Design review: a nanobody against an S-protein homolog from Linum tenue

The starting design is a 123-residue nanobody (VHH) modelled against an S-protein homolog from Linum tenue, whose sequence here may be a single domain. All structures and statements about binding come from computation, and none has been checked by experiment.

Target: MIIIMARPSDSMAAAVYITNLLSEEILTVHCQSKDDDLGGHAVAVGATYHWDFGTNLRTLFWCKLAIEDKRIFFVAYDDDSREPGFGSWAACDDRLYGMPQDRLPFLKALWT

Starting design: QVQLVETGGGLVQAGGSLRLSCVASGGLSSVDVMGWFRQAPGKERDFVAGILIRIGQAYYQDSVKGRFTISRDNAKNTVYLQMNSLKPEDTAVYYCKADVEVSPYTVEKEEVWGRGTLVTVSS

Predicted starting complex, target first:
Amino acid sequence: MIIIMARPSDSMAAAVYITNLLSEEILTVHCQSKDDDLGGHAVAVGATYHWDFGTNLRTLFWCKLAIEDKRIFFVAYDDDSREPGFGSWAACDDRLYGMPQDRLPFLKALWT
Amino acid sequence: QVQLVETGGGLVQAGGSLRLSCVASGGLSSVDVMGWFRQAPGKERDFVAGILIRIGQAYYQDSVKGRFTISRDNAKNTVYLQMNSLKPEDTAVYYCKADVEVSPYTVEKEEVWGRGTLVTVSS
Repeated sequence: MIIIMARPSDSMAAAVYITNLLSEEILTVHCQSKDDDLGGHAVAVGATYHWDFGTNLRTLFWCKLAIEDKRIFFVAYDDDSREPGFGSWAACDDRLYGMPQDRLPFLKALWT
Repeated sequence: QVQLVETGGGLVQAGGSLRLSCVASGGLSSVDVMGWFRQAPGKERDFVAGILIRIGQAYYQDSVKGRFTISRDNAKNTVYLQMNSLKPEDTAVYYCKADVEVSPYTVEKEEVWGRGTLVTVSS
């Protein structure tokens, strides 16, 4: 009897992109899921941090963004999301925007 | 109160150009995002281009990238869509949309739509 292991290609592939559109500051990005901690990443102005992953209908990533003494916490990807393009985000001086491919960018969160 | 009025639609030959304008009465100071959608006969309204008003960053549907340019003129409270290299499949009613800030302390928004302007591209 041959045991067939599920391959990564048996789940849907997805990606999250976080772009630094700040005027002058380096963006610190720390994202994680229940099973994966992606660590802290410094993202230069105009640069994009991204990662690819397989989805299993329960995939959830949450992120902390930081500049100086301000922070944003948000859900960056949720398999149950009804917002197409939810894996693309732009951090701006005033706010965090979602950047879906099939509708206008939208305000996601404010710096605190 | 923000209201949107589109102008600049019309009939143009394939390969030609048009510039659409969307004037925001009440001004742009409370507008977070503006953009253009289009609806061809028998089809759903599709996204074309958007702009983050406060920083001027543009975003485009793939099918118009390189041919269309969205821009803003804060002095005139106007967002433009410059459409170059027009094709018959660009024929549609073009609608302007704005997401207006409800409060500086929340992420809630009010969506405002214009009435649309017809663009017809003949072959």

Numbering is sequential along each chain and follows no antibody scheme. The nanobody sits on a target loop and its flanking strands. Its V33 in CDR1 and L52 in CDR2 meet target Y97 and P105, while its framework residues F37 and F47, with K97 of CDR3, gather around target L104. Elsewhere its CDR2 reaches target L21 and M99, and its V107 lies along target L107 to A109. Binder D32 and E101 both form salt bridges with target R95. Every mutation is in the binder and is made on the current lead, initially this design.

Candidate 1 changes E to I at position 101 and Y to E at position 105, both in CDR3. Binder E101 pairs with target R95, and binder Y105 only grazes target L110. Predicted binding is about the same, and the current lead stays. Binder I101 rests against target L107, E105 finds no steady partner, and D32 adds packing with target R95. The new contacts may offset the lost salt bridge, which appears dispensable.

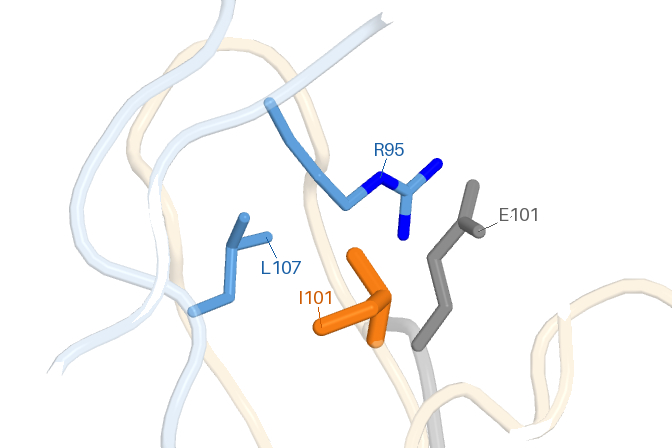
E to I at position 101 with target R95 and L107, showing the old side chain in gray, the new one in orange and target residues in blue. The close-ups each come from a single predicted structure, whose polar contacts are dashed; the discussion ignores those that don't recur across predictions.

Candidate 2 changes R to K at position 54 and Q to I at position 57. Binder R54 lies near the like-charged target R95, and Q57 touches target L21. Computed binding goes down, so neither mutation is kept. The model cannot place this binder reliably, which leaves no contacts to explain the decline.

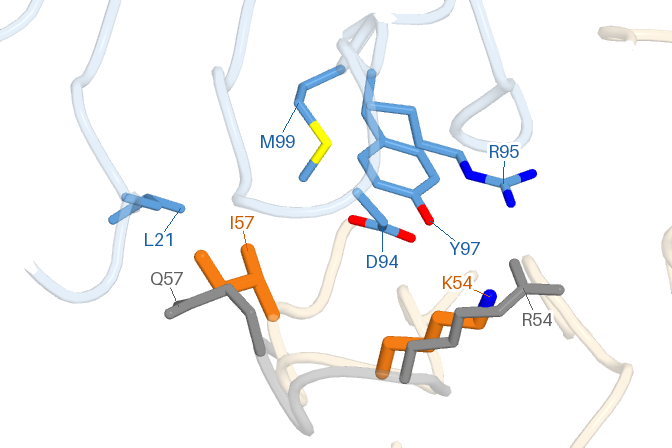
R to K at position 54 and Q to I at position 57, with target L21, R95, Y97 and M99.

Candidate 3 changes L to F at position 52 and T to F at position 106. Binder L52 sits against target Y97 and P105, while T106 brushes target L107 and L110. This is expected to be a much weaker binder and is set aside. No dependable pose emerges. A ring may crowd the space that leucine fills, but either mutation could be responsible.

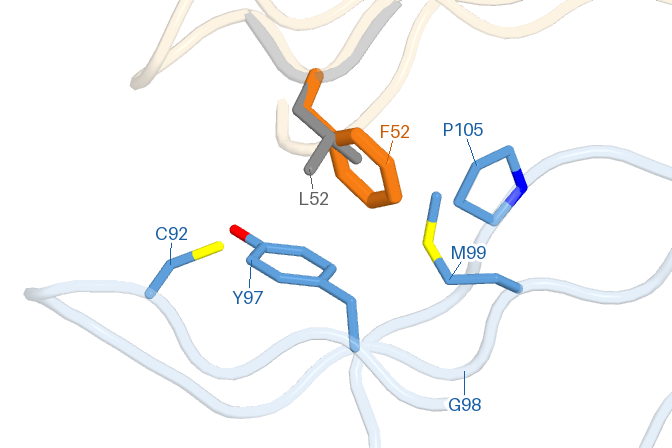
L to F at position 52, with the variant laid onto the earlier pose beside target C92, Y97, M99 and P105.

Candidate 4 changes V to S at position 33 and Y to T at position 105. Binder V33 contacts target Y97, L104 and P105, whereas Y105 hardly reaches target L110. Predicted binding is much weaker, and the current lead stands. The pose is uncertain. A small polar serine would plausibly cover this hydrophobic patch poorly, though its effect is not isolated.

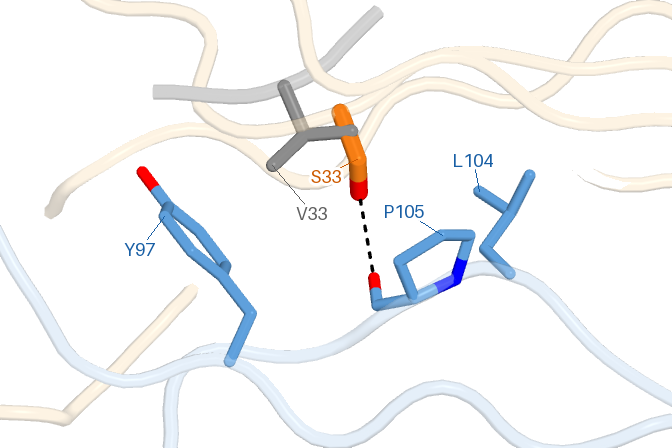
V to S at position 33, with target Y97, L104 and P105.

Candidate 5 changes Q to Y at position 57 alone, where the glutamine leans on target L21. Computed binding rises sharply, and this becomes the current lead. Binder Y57 keeps that contact and adds target M99. Its broad ring probably covers the two hydrophobic side chains better than a flexible polar amide does.

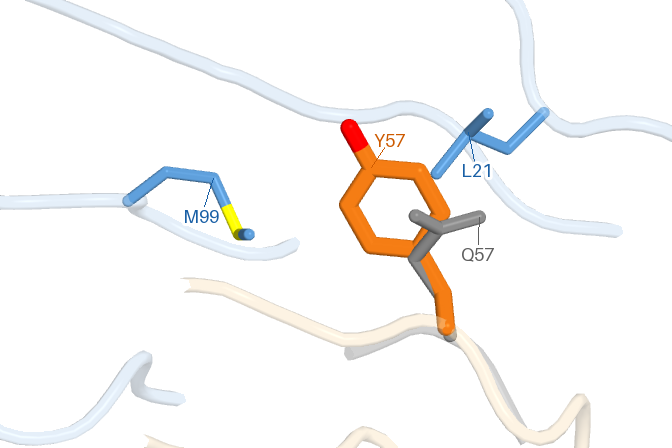
Q to Y at position 57, with target L21 and M99.

Candidate 6 changes Y to F at position 59 and Y to V at position 105. In the current lead, binder Y59 hydrogen-bonds to the backbone of target M99 and P100 and lies against both, as well as target P105. Binder Y105 skims target L110. Predicted binding is weaker, and both mutations are dropped. Binder F59 still meets target M99 and P105 but lacks the hydroxyl for those bonds, and Y57 loses target M99. Binder V105 remains peripheral, so the looser hold on the loop is the likelier cause.

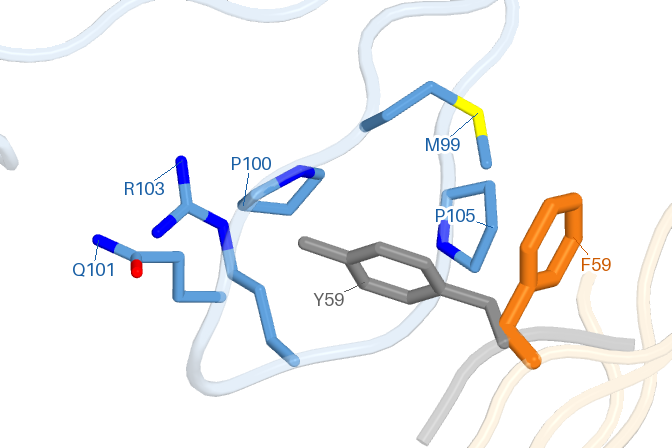
Y to F at position 59, with target M99, P100, Q101 and P105.

Candidate 7 changes G to P at position 35 and D to E at position 99. Binder G35 just reaches target L104, and D99 lightly touches target L104 and P105. Computed binding falls steeply, leaving the current lead in place. There is no trustworthy pose to interpret. Proline could distort the binder's strand, or the longer acid could crowd the hydrophobic loop.

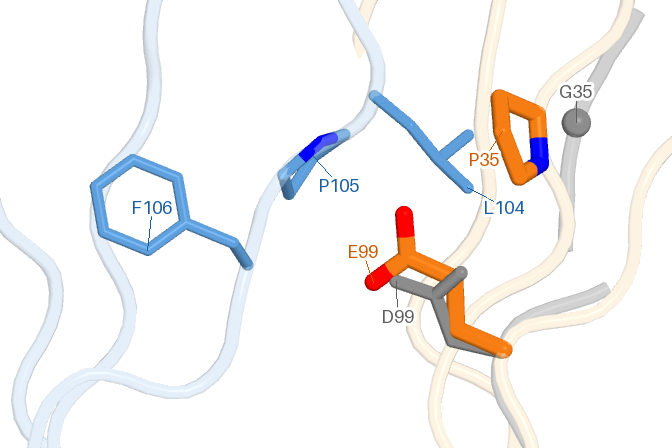
G to P at position 35 and D to E at position 99, with the variant laid onto the earlier pose beside target L104, P105 and F106.

Candidate 8 changes Y to P at position 59 and K to Q at position 109. Binder Y59 bonds to the target backbone at M99 and P100, while K109 has only slight contact with target F106. The result is expected to be a stronger binder and becomes the current lead. Binder P59 meets target Q101 and P105, and Q109 meets target L107. Binder Y57 takes over both backbone bonds, which may be why losing Y59 is tolerated here. Binder R54 also gains a salt bridge with target D94, although V33 loses target Y97 and F37 loses target R103. Neither mutation can be credited alone.

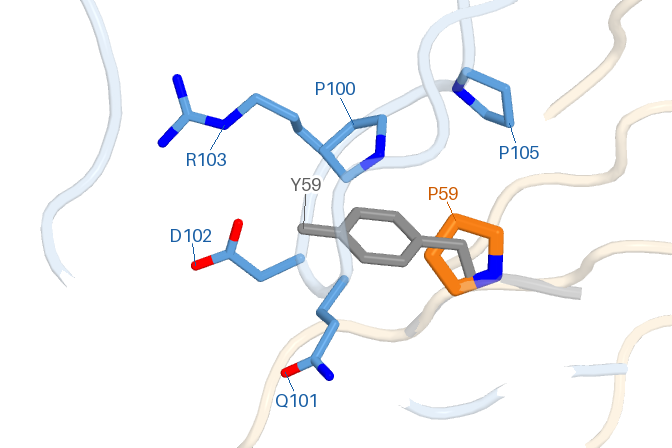
Y to P at position 59, with the old binder laid onto the new pose beside target P100, Q101, R103 and P105.

Candidate 9 changes V to T at position 33 and Y to K at position 57. Binder V33 now touches target L104 and P105, and Y57 supplies the backbone bonds while covering target M99, P100 and P105. Predicted binding drops a long way, so the pair is discarded. Binder T33 keeps the valine's contacts and adds target Y97, but K57 touches only target L21, and D32 loses its hold on target Y97. Losing the tyrosine's ring and bonds probably matters, though threonine may share the cost.

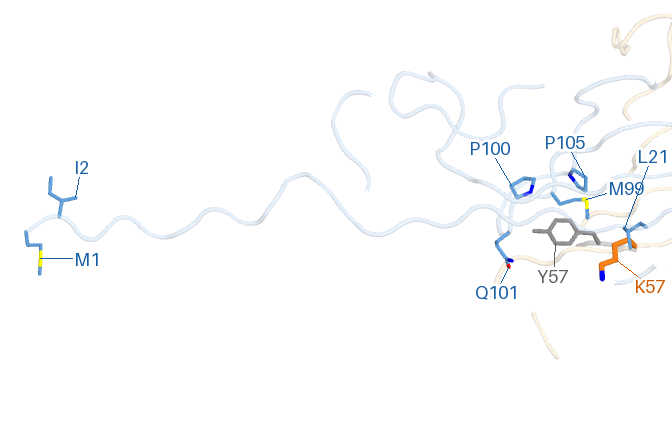
Y to K at position 57, with target L21, M99, P100, Q101 and P105.

Candidate 10 changes I to S at position 51, where the isoleucine scarcely touches target P105. This single mutation makes computed binding much weaker and is not kept. Binder S51 has no stable target contact, and binder P59 and Y60 lose their packing and backbone hydrogen bond, respectively, with target Q101. The isoleucine likely supports CDR2 from within, positioning other residues to meet the target.

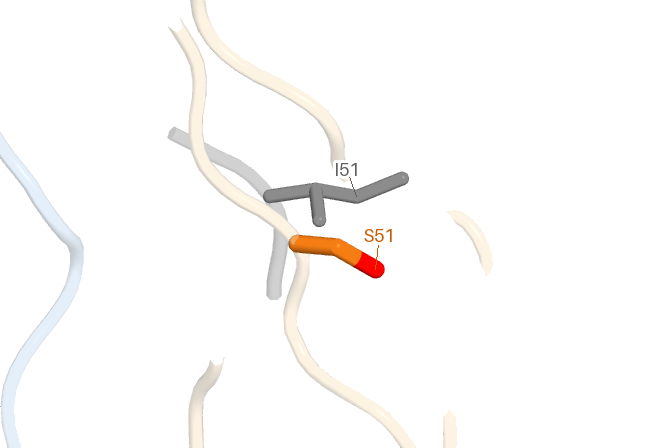
I to S at position 51, with no target residue close enough to be drawn.

Candidate 11 changes L to D at position 52, replacing a side chain set against target Y97 and P105. It is expected to be a far weaker binder, and the current lead holds. Binder D52 retains only target P105. Binder D32 also loses target Y97, and Y60 loses its backbone bond to target Q101. A carboxylate is costly to bury and probably cannot replace leucine's fit against these rings.

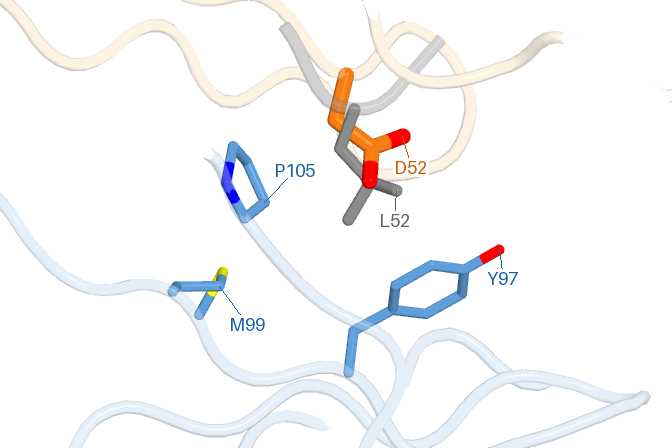
L to D at position 52, with target Y97, M99 and P105.

Candidate 12 changes P to H at position 59 and V to I at position 102. Binder P59 rests on target Q101 and P105, and V102 has no lasting target contact. Computed binding goes up, making this the current lead. Binder H59 lies against target M99 and P105 and hydrogen-bonds to the backbone of target P100. Binder V33 regains target Y97 and Y57 regains target L21, although Y57's backbone bonds and R54's salt bridge disappear. Histidine's combination of ring and hydrogen bond plausibly suits the loop. Binder I102 makes no steady contact, but an indirect contribution remains possible.

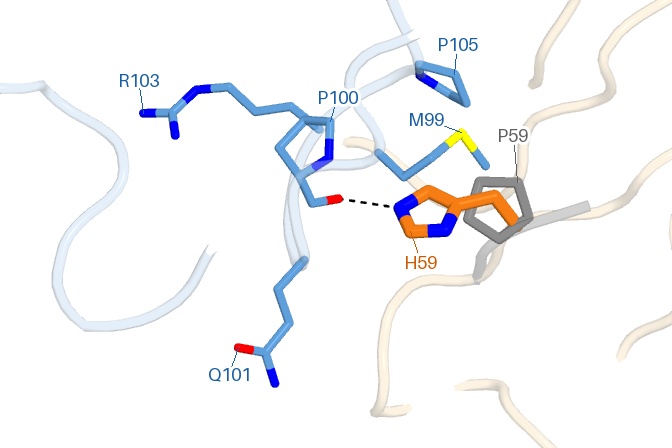
P to H at position 59, with the old binder laid onto the new pose beside target M99, P100, Q101 and P105.

Candidate 13 changes L to F at position 52 and Y to R at position 105. Binder L52 now contacts target Y97, M99 and P105, while Y105 grazes target L110. Predicted binding is far weaker, and neither mutation carries forward. Binder F52 keeps those contacts and adds target C92, and R105 stays marginal. However, binder D32 loses target Y97 and sits near the like-charged target D94, with which binder R54 pairs. The larger ring may push CDR1 out of position.

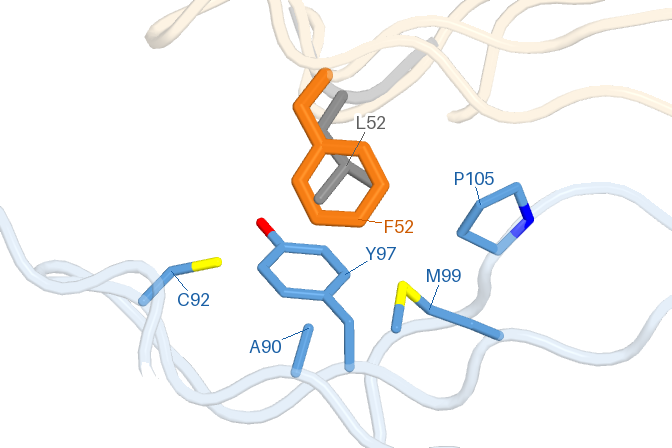
L to F at position 52, with target C92, Y97, M99 and P105.

Candidate 14 changes L to I at position 52 and Y to T at position 105, starting from the same contacts: target Y97, M99 and P105 for the leucine and, faintly, target L110 for the tyrosine. Computed binding goes down, and the current lead is retained. Binder I52 reaches only target Y97, T105 remains at the edge, and R54 pairs with target D94. Isoleucine branches nearer the backbone than leucine, so shape seems to matter as well as hydrophobicity.

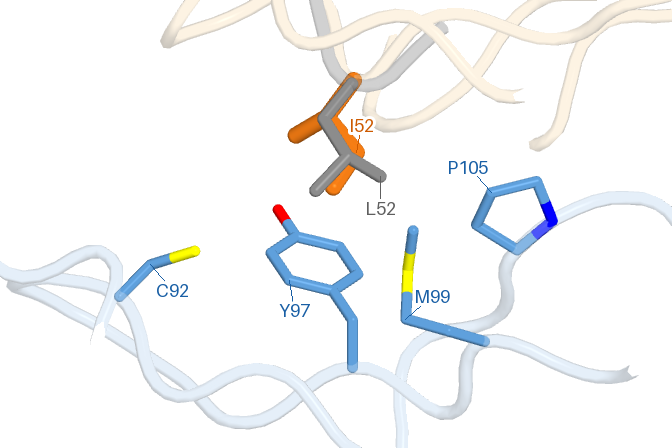
L to I at position 52, with target C92, Y97, M99 and P105.

Candidate 15 changes V to R at position 33 and H to M at position 59. Binder V33 covers target Y97, L104 and P105, and H59 meets target M99 and P105 while bonding to the backbone of target P100. This is expected to be a much weaker binder and goes no further. Binder R33 gains target F106 and a backbone bond to target P105 but loses target L104. Binder M59 keeps the packing without the hydrogen bond. Both a charge in the hydrophobic patch and the missing bond could contribute.

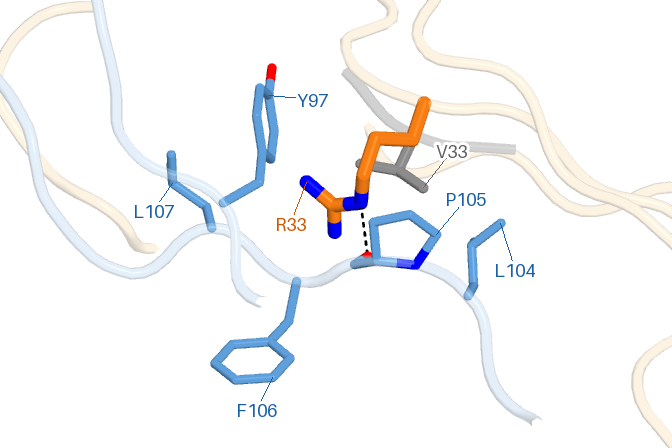
V to R at position 33, with target Y97, L104, P105 and F106.

Candidate 16 changes L to V at position 52 and R to Y at position 54. Binder L52 spans target Y97, M99 and P105, and R54 is close to target R95. Predicted binding weakens greatly, so the current lead remains. Binder V52 contacts only target Y97, and Y54 merely brushes target D93 and D94. Valine is probably too short, and any relief of charge repulsion does not make up the loss.

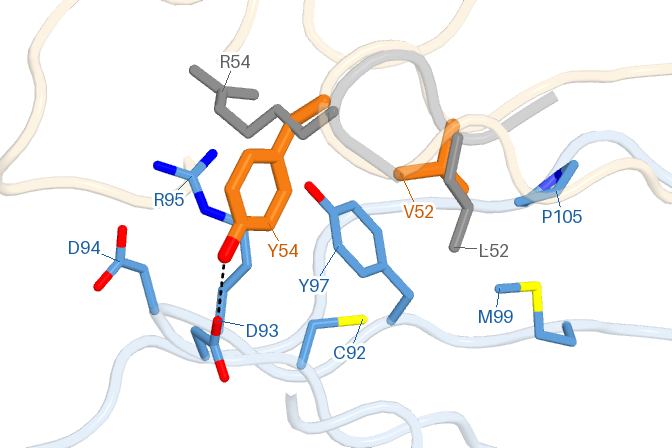
L to V at position 52 and R to Y at position 54, with target D93, D94, R95, Y97, M99 and P105.

Candidate 17 changes D to Q at position 32 and Y to F at position 105. Binder D32 forms a salt bridge with target R95 and both hydrogen-bonds to and lies against target Y97. Binder Y105 skims target L110. Computed binding goes down sharply, and the mutations are not kept. Binder Q32 touches target L107 instead, while F105 stays marginal. Binder R54 pairs with target D94 and V107 gains target K108 and L110, but these apparently cannot replace the aspartate's interactions.

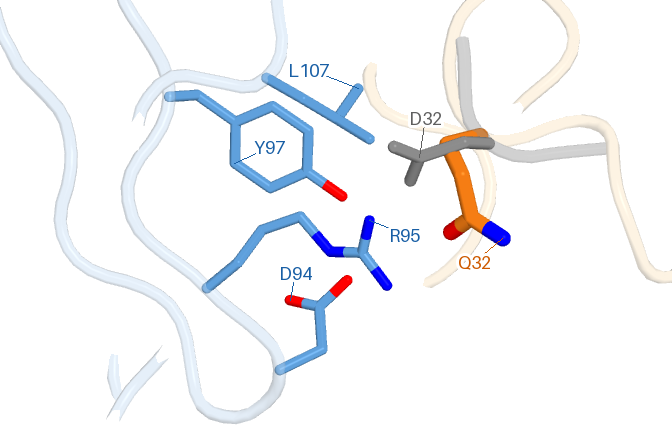
D to Q at position 32, with target D94, R95, Y97 and L107.

The best design overall is candidate 12, with a confidently modelled interface and much stronger predicted binding than the start. It carries Q to Y at position 57, Y to H at position 59, V to I at position 102 and K to Q at position 109.

Final design: QVQLVETGGGLVQAGGSLRLSCVASGGLSSVDVMGWFRQAPGKERDFVAGILIRIGYAHYQDSVKGRFTISRDNAKNTVYLQMNSLKPEDTAVYYCKADVEISPYTVEQEEVWGRGTLVTVSS

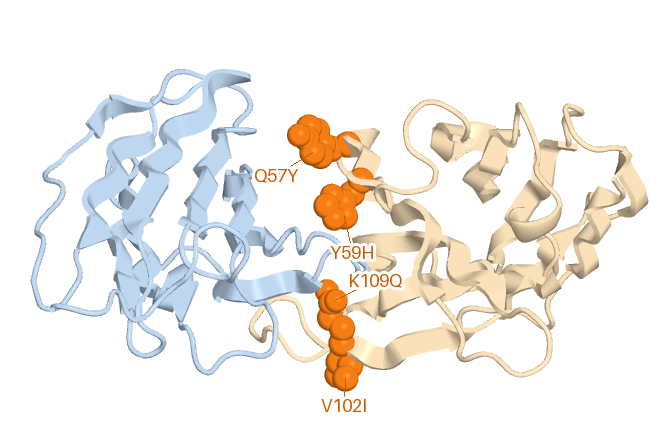
The whole final complex, with the target in pale blue, the binder in pale orange and side chains that differ from the start as orange spheres.

The predictions favor close hydrophobic coverage of target Y97, M99, L104 and P105, by valine at binder position 33 and leucine at 52, with binder F37, F47 and K97 also meeting target L104. They favor tyrosine at binder position 57 across target L21 and M99, the only gain traced to a single mutation, and a hydrogen bond to the target backbone around P100, supplied in the final design by binder H59. Binder D32 is worth keeping for target R95 and Y97, as is I51 for its likely support of CDR2. At the edges, binder V107 and Q109 meet target L107, and binder D62 bonds to target Q101.

The clearest things to avoid are an acid at binder position 52 and serine at 51. Evidence from paired mutations also argues against larger or differently branched residues at 52, polar or charged ones at 33, lysine at 57, glutamine at 32, and leaving the target loop's backbone without a hydrogen-bond partner. Extra contacts alone are a poor guide: the salt bridge between binder R54 and target D94 appears in several candidates with weaker predicted binding and is absent from the best.